# Mutating a helical minibinder against an Hpt domain

The target was an Hpt domain-containing protein from Hymenobacter sp.

Target sequence: MNDTLAKPFDPALLHARLAYFTGRRTRPVAARPAPALPPTSEPQLTSTLTLRPDWQLLEELAGGNDSFIQQIVQTFLNEAPSLEELLGAAFPADADKVAQVAHKLKGQVAYFGVPVLHTQLDELERSARRHDCAPCAPKLLAIRQQLGQLYPQLRARGEF

Starting binder sequence: MSRRKRRLIQMFAQALRNVRRRRRRFERNRSGSPSRAERRYFRSLFDELEEEMREILREIARQ

Co-folded model of the target and the binder:
């Protein structure tokens, strides 16, 4: 029995568990692999391509070590929802915080080879460092939408 | 140093070497001339991966 409870105590894991409890809701949507674009008002943000992790990249980085992949996936699931919440709370008034959190999220999504999300986080970080966040509201929405697509795919991988 | 800590260090050190190998493969690949935007993305990607792995290794060493 690989005891998920007996893993070494990790403050980041505890933080993610608390965020999970406080932000938990019923599963976001029964998927609608909709032939139509899902979006709202920004068709170019939601291309016909669904965000998909580049598992081949992560497997290559892991060199066949599945424990590395599980560590990366679990760390992301434990930390990214809280970082997303902090990002939303800081936007747009606290530009220094937006830049800090966007930078952290950018580093974490790099493992998964997701270029649109990575680029949007990079652009948000740069805009925040120039104190030019206010026009970036559509970019923040797109970032949150893509994170919402990423979490379930990572949860499915982490169950193995 | 504990056995678990040594394993983590070895794991992330190997991953860092693998990132560097993957970067070299990208830089040698001539097929499909990457656009300026693609080159910018991949350069940033590999820089972030190396930075993140170095930071993790530093954090593990401090524990």

All structures and all changes in binding described here were computed, and none was measured.

1. The first mutant changed binder residues Phe12 and Tyr41 to Leu. Phe12, in the first helix, had rested against target Phe68, Gln71 and Ile72, and Tyr41, in the second, against target Pro115 and His118. The model suggested that the pair left affinity lower than before, so the starting design remained the running best. The binder shifted, with Leu12 touching only target Phe68 and Leu41 moving to target Thr119. New packing elsewhere, including binder Ala15 on target Leu61, apparently did not make up for the two lost rings.

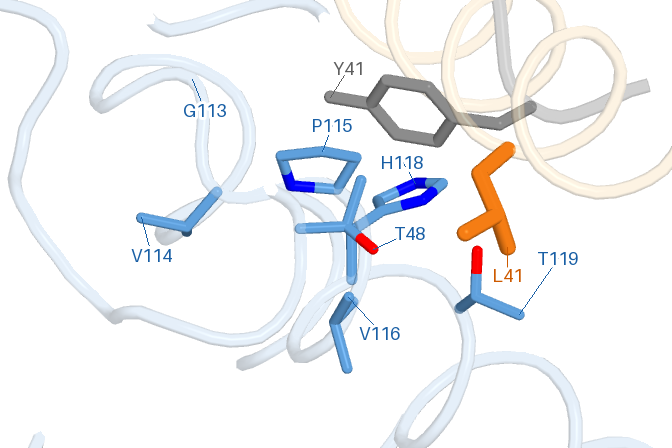
Tyr41 to Leu near target Pro115, His118 and Thr119, with the old side chain gray, the new one orange and target residues blue. In every panel, a dashed line is a polar contact in that particular model; a bond that most other predictions lack is treated as absent in the text.

2. Binder Phe12 to Leu was next tested alone, at the patch formed by target Phe68, Gln71 and Ile72. After this mutation, predicted affinity was far lower, and the binder could not be placed with confidence. Leucine is hydrophobic but lacks a broad, flat face, which this patch probably needed. Why the double mutant had suffered less was unclear.

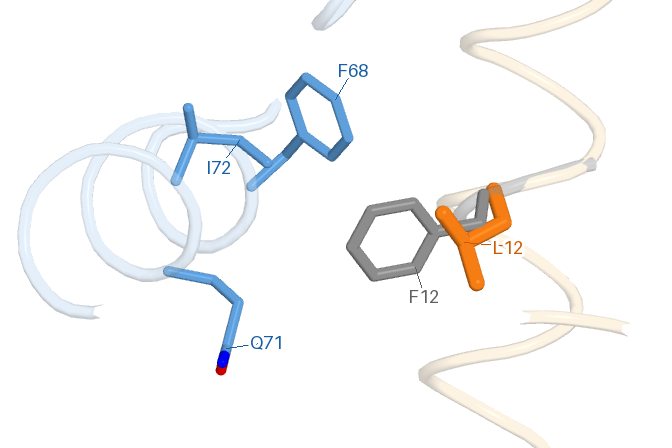
Phe12 to Leu, overlaid on the earlier pose beside target Phe68, Gln71 and Ile72.

3. Binder Leu45, which lay against target Ala110 from the second helix, was changed to Ile. In terms of predicted binding, this was a large step backward from the running best. The binder moved, and Ile45 met target His118 instead. Isoleucine branches closer to the backbone than leucine and is less suited to a helix, so it may have fitted poorly against this surface despite its equal size.

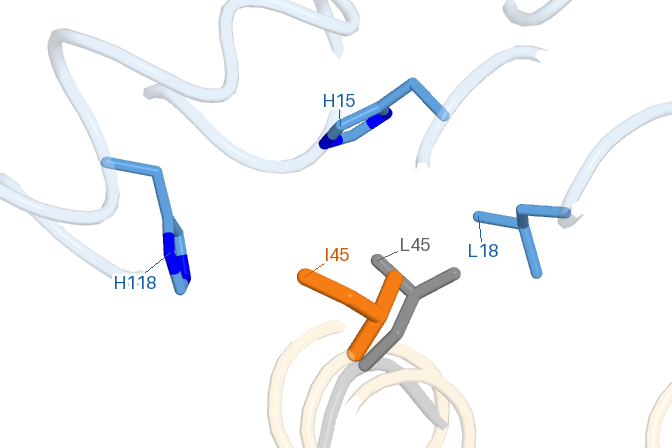
Leu45 to Ile near target His15, Leu18 and His118, with the old binder overlaid on the new pose.

4. Binder Arg25, in the first helix, formed a salt bridge with target Glu60 and was changed to Gln. The computed expectation was that this weakened binding. Gln25 found no lasting partner, and the binder shifted so that its Phe42 touched target Leu18. A shorter, neutral side chain cannot supply the charge pairing, which had probably helped hold the helix in position.

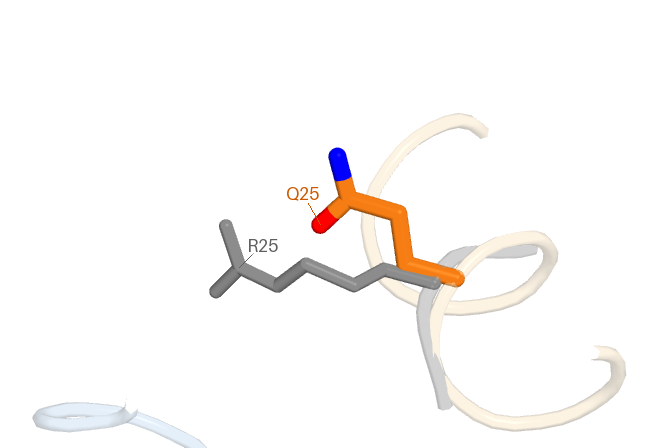
Arg25 to Gln, with the old binder overlaid on the new pose and no target residue close enough to draw.

5. Binder Phe42, a second-helix residue with no persistent target contact, was changed to Tyr. With this mutation, the binder was predicted to bind more strongly, and the mutant became the running best. Tyr42 also stayed clear of the target, but the pose shifted and binder Ser44 gained a hydrogen bond to target His118. Any benefit of the added hydroxyl therefore seemed indirect.

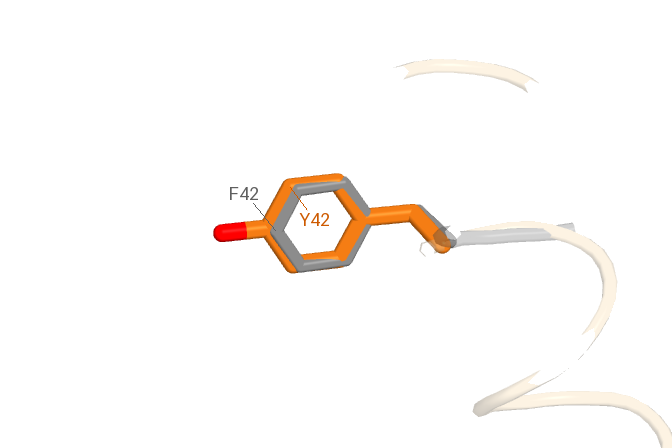
Phe42 to Tyr, with the old binder overlaid on the new pose and no target residue close enough to draw.

6. With Tyr42 carried forward, binder Tyr41 was changed to Ser and Glu48 to Leu. Tyr41 had covered target Pro115 and His118, while Glu48 had lain along target Lys106 and Gly107, forming a salt bridge with the lysine. The model suggested that these mutations left affinity far lower than before. Ser41 touched target Pro115 and hydrogen-bonded to target Thr119. Leu48 packed against target Lys106 and Ala110 but offered no charge. The binder shifted, and its Phe12 lost target Ile72. The missing ring, the missing salt bridge or both could have been responsible.

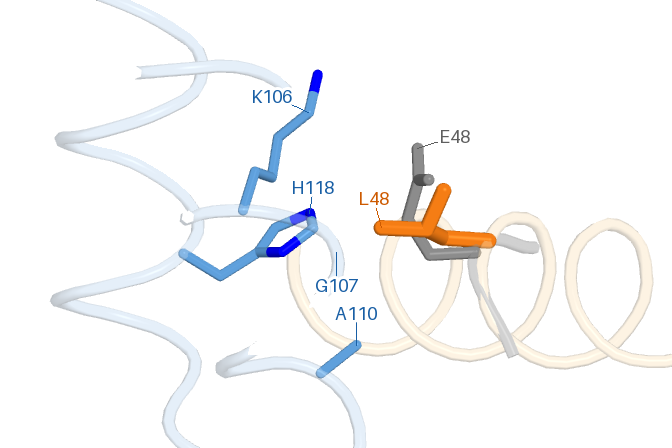
Glu48 to Leu near target Lys106, Gly107, Ala110 and His118, with the old binder overlaid on the new pose.

7. Binder Met11 was changed to Gln and Arg25 to Tyr. Met11 had packed against target Ser67 and Phe68, and Arg25 had paired with target Glu60. After these mutations, predicted affinity was far lower, and no reliable pose emerged. Removing the charge at position 25 had already been unfavorable in mutant 4. A polar amide beside the target's Phe68 ring may have added to the cost.

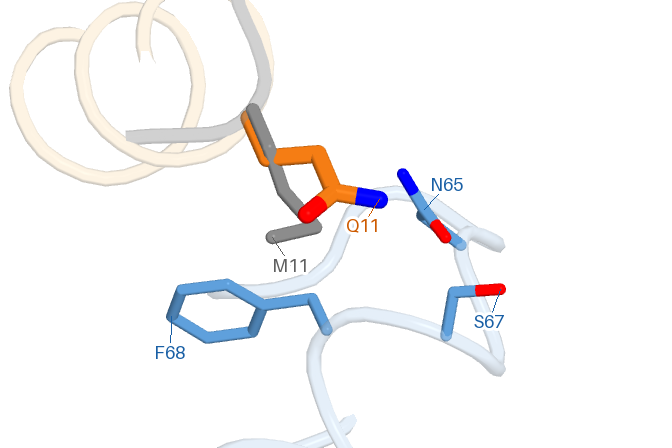
Met11 to Gln, overlaid on the earlier pose beside target Asn65, Ser67 and Phe68.

8. Binder Phe12, now resting on target Phe68 and Ile72, was changed to Tyr. In terms of predicted binding, this was neither a clear gain nor a loss, and the running best was retained. Tyr12 kept both partners, although the pose shifted and binder Glu52 left target Gly107. The contrast with leucine suggested that the aromatic ring mattered and that a hydroxyl could be accommodated.

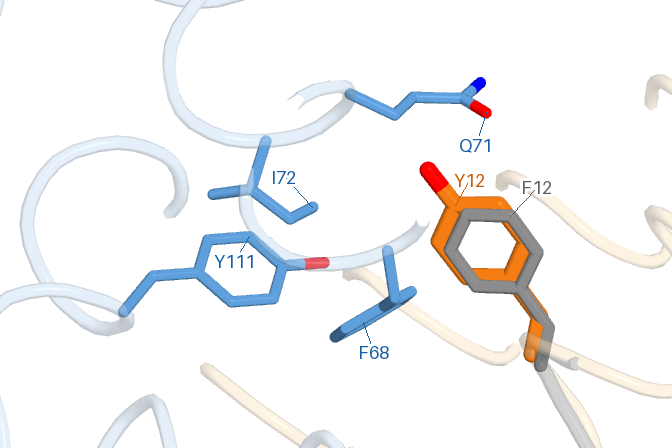
Phe12 to Tyr beside target Phe68, Gln71, Ile72 and Tyr111.

9. Binder Ala15 was changed to Leu and Glu52 to Ala. Ala15 had faced target Phe68 from the first helix, and Glu52 had touched target Gly107 and Tyr111 from the second. The pair was expected to weaken binding greatly, and the model gave no dependable placement. Leucine may have crowded a space suited to a methyl group, or alanine may have left the target's Tyr111 uncovered. The two effects could not be separated.

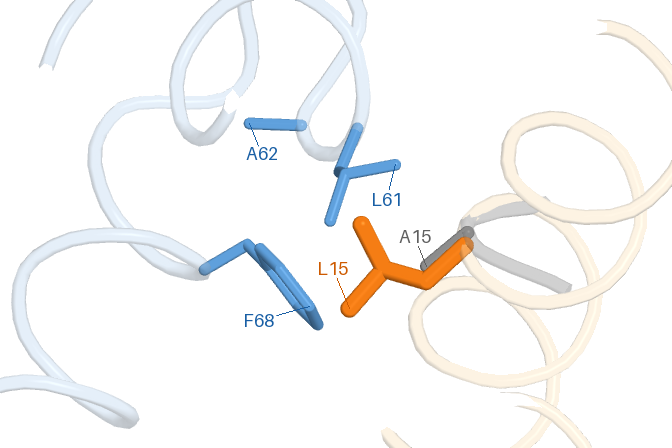
Ala15 to Leu, overlaid on the earlier pose beside target Leu61, Ala62 and Phe68.

10. Binder Glu38, which had no regular target partner, was changed to Ala, and Tyr41, on target Pro115 and His118, to His. So mutated, the binder was predicted to bind far less strongly. Ala38 stayed off the target, while His41 touched target Pro115 and Thr119. The pose shifted and gained some packing, but binder Phe12 lost target Ile72 and binder Ser44 lost its hydrogen bond. The smaller ring may have seated the helix less well, though a contribution from Ala38 was not excluded.

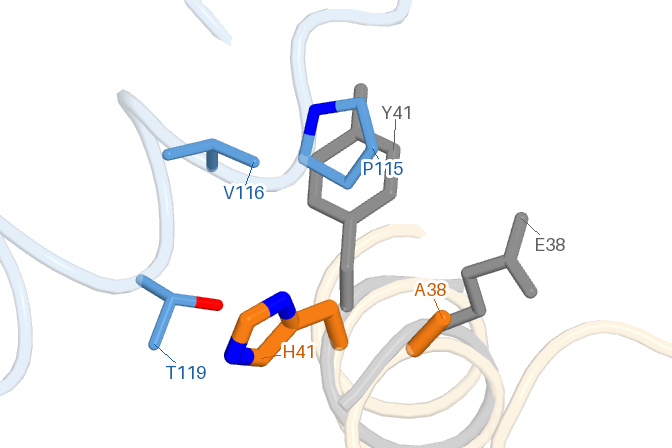
Tyr41 to His and Glu38 to Ala near target Pro115, Val116 and Thr119, with the old binder overlaid on the new pose.

11. Binder Tyr41 was changed to Arg and Glu52 to Asp. The tyrosine had packed on target Pro115 and His118, and the glutamate on target Gly107 and Tyr111. The model suggested that the pair left affinity higher than before, making this the running best. Arg41 lay along target Pro115, Val116 and Thr119, and Asp52 both touched and hydrogen-bonded to target Tyr111. As the pose shifted, binder Ser44 lost its hydrogen bond, but binder Tyr42 reached target Pro115 and binder Leu45 gained target Gly113 and Pro115. A closer fit of the second helix was a plausible cause, although neither mutation could be credited alone.

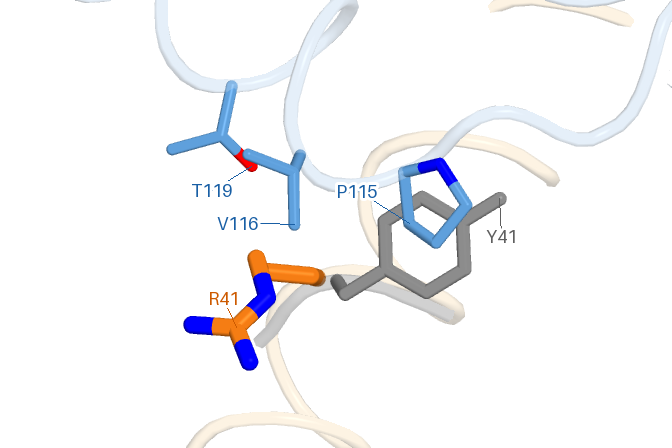
Tyr41 to Arg beside target Pro115, Val116 and Thr119, with the old binder overlaid on the new pose.

12. With Arg41 and Asp52 carried forward, binder Val19 was changed to Ala and Tyr42 to Met. Val19 had packed against target Leu61, and Tyr42 against target Pro115. After these mutations, predicted affinity was higher, and both entered the running best. Ala19 only grazed target Leu61, Met42 maintained the proline contact, and binder Glu48 lost a hydrogen bond to target His118. These contacts did not explain the gain.

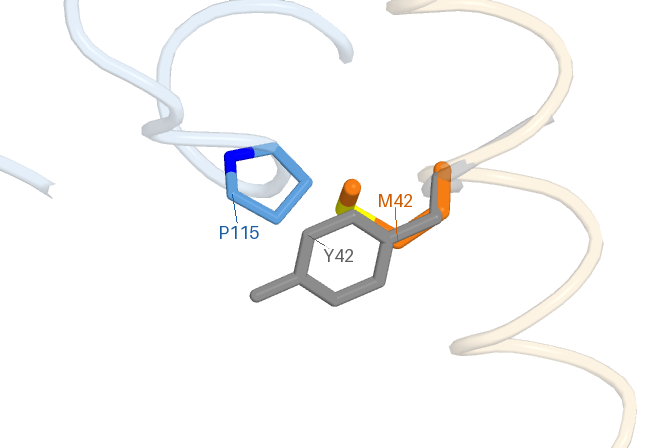
Tyr42 to Met beside target Pro115.

13. Binder Phe12, now against target Phe21, Phe68 and Ile72, was changed to Tyr, and Met42, on target Pro115, back to Tyr. In terms of predicted binding, the mutant was about level with the running best and was not adopted. Tyr12 kept only target Phe68, while binder Met11 picked up target Phe21. Tyr42 still touched the proline, suggesting that either residue could serve there.

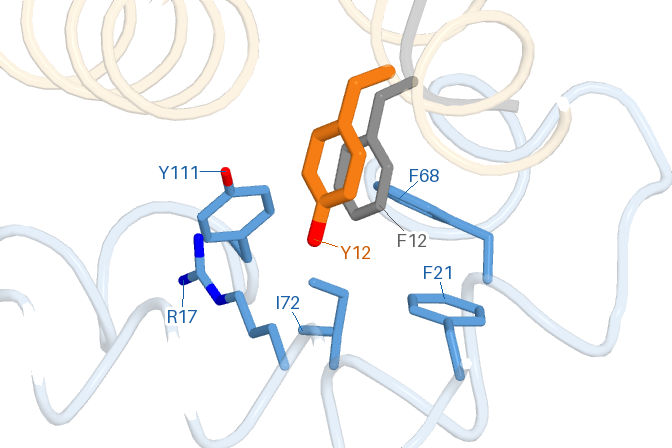
Phe12 to Tyr among target Arg17, Phe21, Phe68, Ile72 and Tyr111.

14. Binder Arg41 was changed to Lys and Leu45 to His. Arg41 had spanned target Pro115, Val116 and Thr119, and Leu45 had nestled against target Ala110, Gly113, Val114 and Pro115. The computed expectation was that the pair weakened binding. Lys41 retained only target Thr119. His45 touched target Ala110 and His118 and hydrogen-bonded to the Ala110 backbone, but left the rest of leucine's site. One or both mutations had probably sacrificed useful nonpolar packing around the target's Pro115.

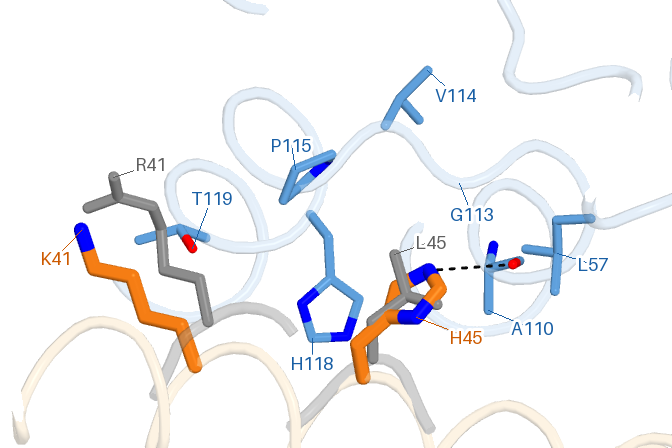
Leu45 to His and Arg41 to Lys near target Ala110, Gly113, Val114, Pro115, His118 and Thr119.

15. Binder Arg4, which touched target Thr22 from the start of the first helix, was changed to Tyr. With this mutation, the binder was predicted to bind about as strongly, and the running best stood. Tyr4 merely brushed target Leu18. Binder Leu8 and Phe12 lost target Phe21, and binder Glu59 lost target Leu18, while binder Met11 gained target Ser67. This edge of the interface appeared to tolerate rearrangement.

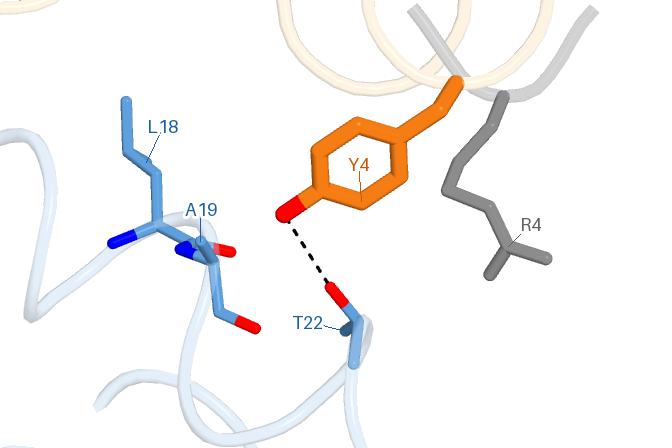
Arg4 to Tyr near target Leu18, Ala19 and Thr22.

16. Binder Arg4, on target Thr22, was changed to Gln, and Arg62, which had no lasting contact at the end of the second helix, to Thr. The model suggested that affinity stayed about where it was, so neither mutation was kept. Gln4 still touched target Thr22, and Thr62 remained free. Neither arginine had formed a salt bridge with the target, which may explain why their charges seemed dispensable.

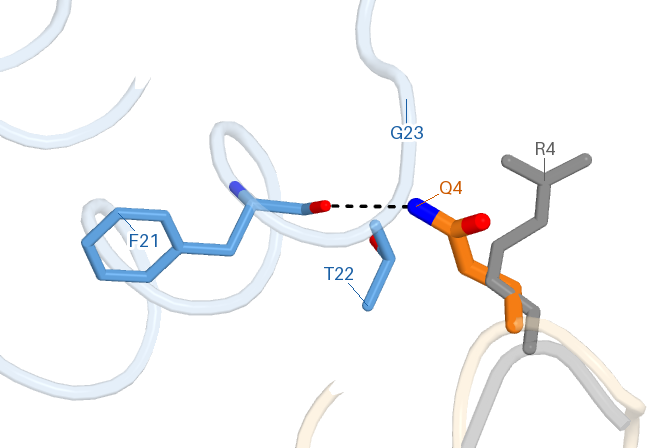
Arg4 to Gln near target Phe21, Thr22 and Gly23.

17. Binder Arg4 to Tyr, again replacing the contact with target Thr22, was combined with Leu57 to Ile, at a second-helix position with no stable target partner. After these mutations, predicted affinity was about the same, and the running best was unchanged. Neither new residue engaged the target consistently. The exchange of leucine for isoleucine, costly at binder position 45, was probably tolerated here because it lay outside the interface.

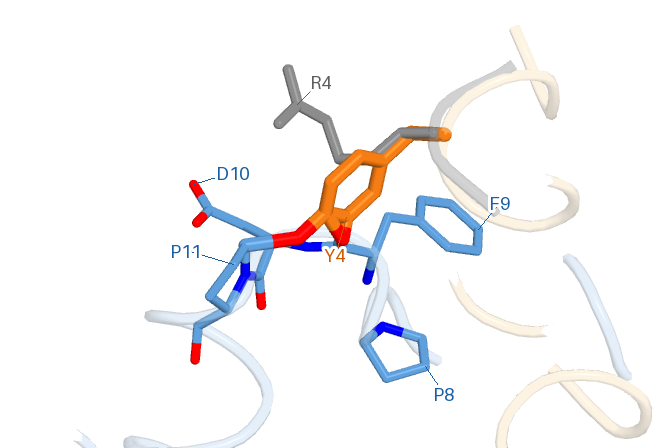
Arg4 to Tyr near target Pro8, Phe9, Asp10 and Pro11, with the old binder overlaid on the new pose.

18. Binder Phe12, on target Phe21, Phe68 and Ile72, was changed to Tyr, and Glu38, still without a partner, to Thr. In terms of predicted binding, this was neither an advance nor a retreat, and the running best was kept. Tyr12 held both target phenylalanines but lost Ile72, Thr38 stayed clear, and binder Glu48 regained its hydrogen bond to target His118. Once more, either aromatic residue seemed adequate at position 12.

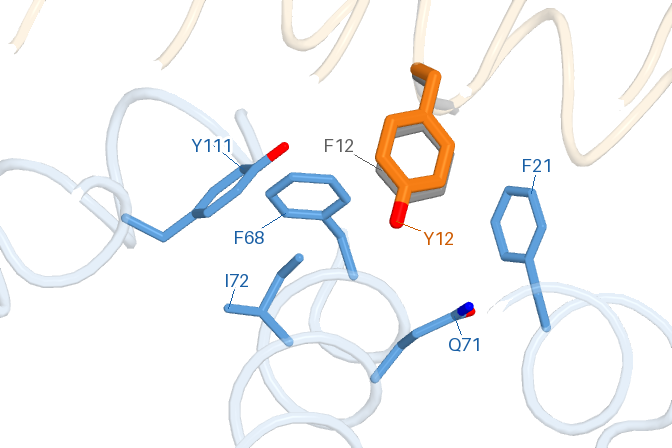
Phe12 to Tyr among target Phe21, Phe68, Gln71, Ile72 and Tyr111.

19. Binder Gln14, a first-helix residue without a steady partner, was changed to Asn, and Arg41, on target Pro115, Val116 and Thr119, back to Tyr. The pair was expected to leave binding essentially unchanged and was not adopted. Asn14 skimmed target Leu61, Ala62 and Gly63, and Tyr41 returned to target Pro115 and His118. Binder Met42 and Leu45 lost some packing, while binder Ser44 recovered its hydrogen bond to target His118. These exchanges may have balanced, suggesting that arginine was not essential at position 41.

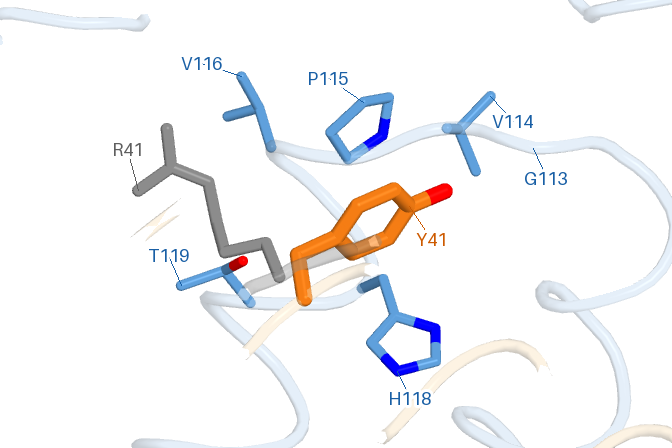
Arg41 to Tyr near target Gly113, Val114, Pro115, Val116, His118 and Thr119.

The best design overall was mutant 12, whose predicted binding was far better than that of the start and whose interface was modelled with confidence. Its net mutations were Val19 to Ala, Tyr41 to Arg, Phe42 to Met and Glu52 to Asp.

Final binder sequence: MSRRKRRLIQMFAQALRNARRRRRRFERNRSGSPSRAERRRMRSLFDELEEDMREILREIARQ

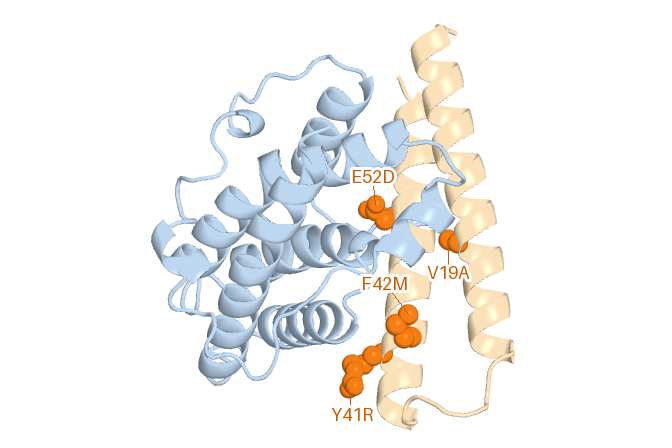
The final complex, with the target pale blue, the binder pale orange and side chains that differ from the start as orange spheres.

On the binder's first helix, the predictions favored an aromatic residue at position 12, against target Phe68 and its neighbors, and a positive charge at position 25, opposite target Glu60. Binder Arg22 also paired with that glutamate, and binder Asn18 hydrogen-bonded to the nearby target backbone, but neither was varied. Nonpolar Met11 and small Ala15 in the binder appeared worth keeping, though each was replaced only in a double mutant.

On the second helix, the predictions favored Leu45 against the target surface from Ala110 to Pro115, with a large Arg or Tyr at position 41 and Met or Tyr at 42 beside the proline. The best design also placed acidic Glu48 at target Lys106 and acidic Asp52 at target Arg17 and Tyr111, while its untested Leu49 and Met53 covered target Leu61 and Tyr111. Binder positions 4, 57 and 62 tolerated the changes tried. The clearest mutations to avoid were Phe12 to Leu, Leu45 to Ile and Arg25 to Gln, each predicted to weaken binding on its own.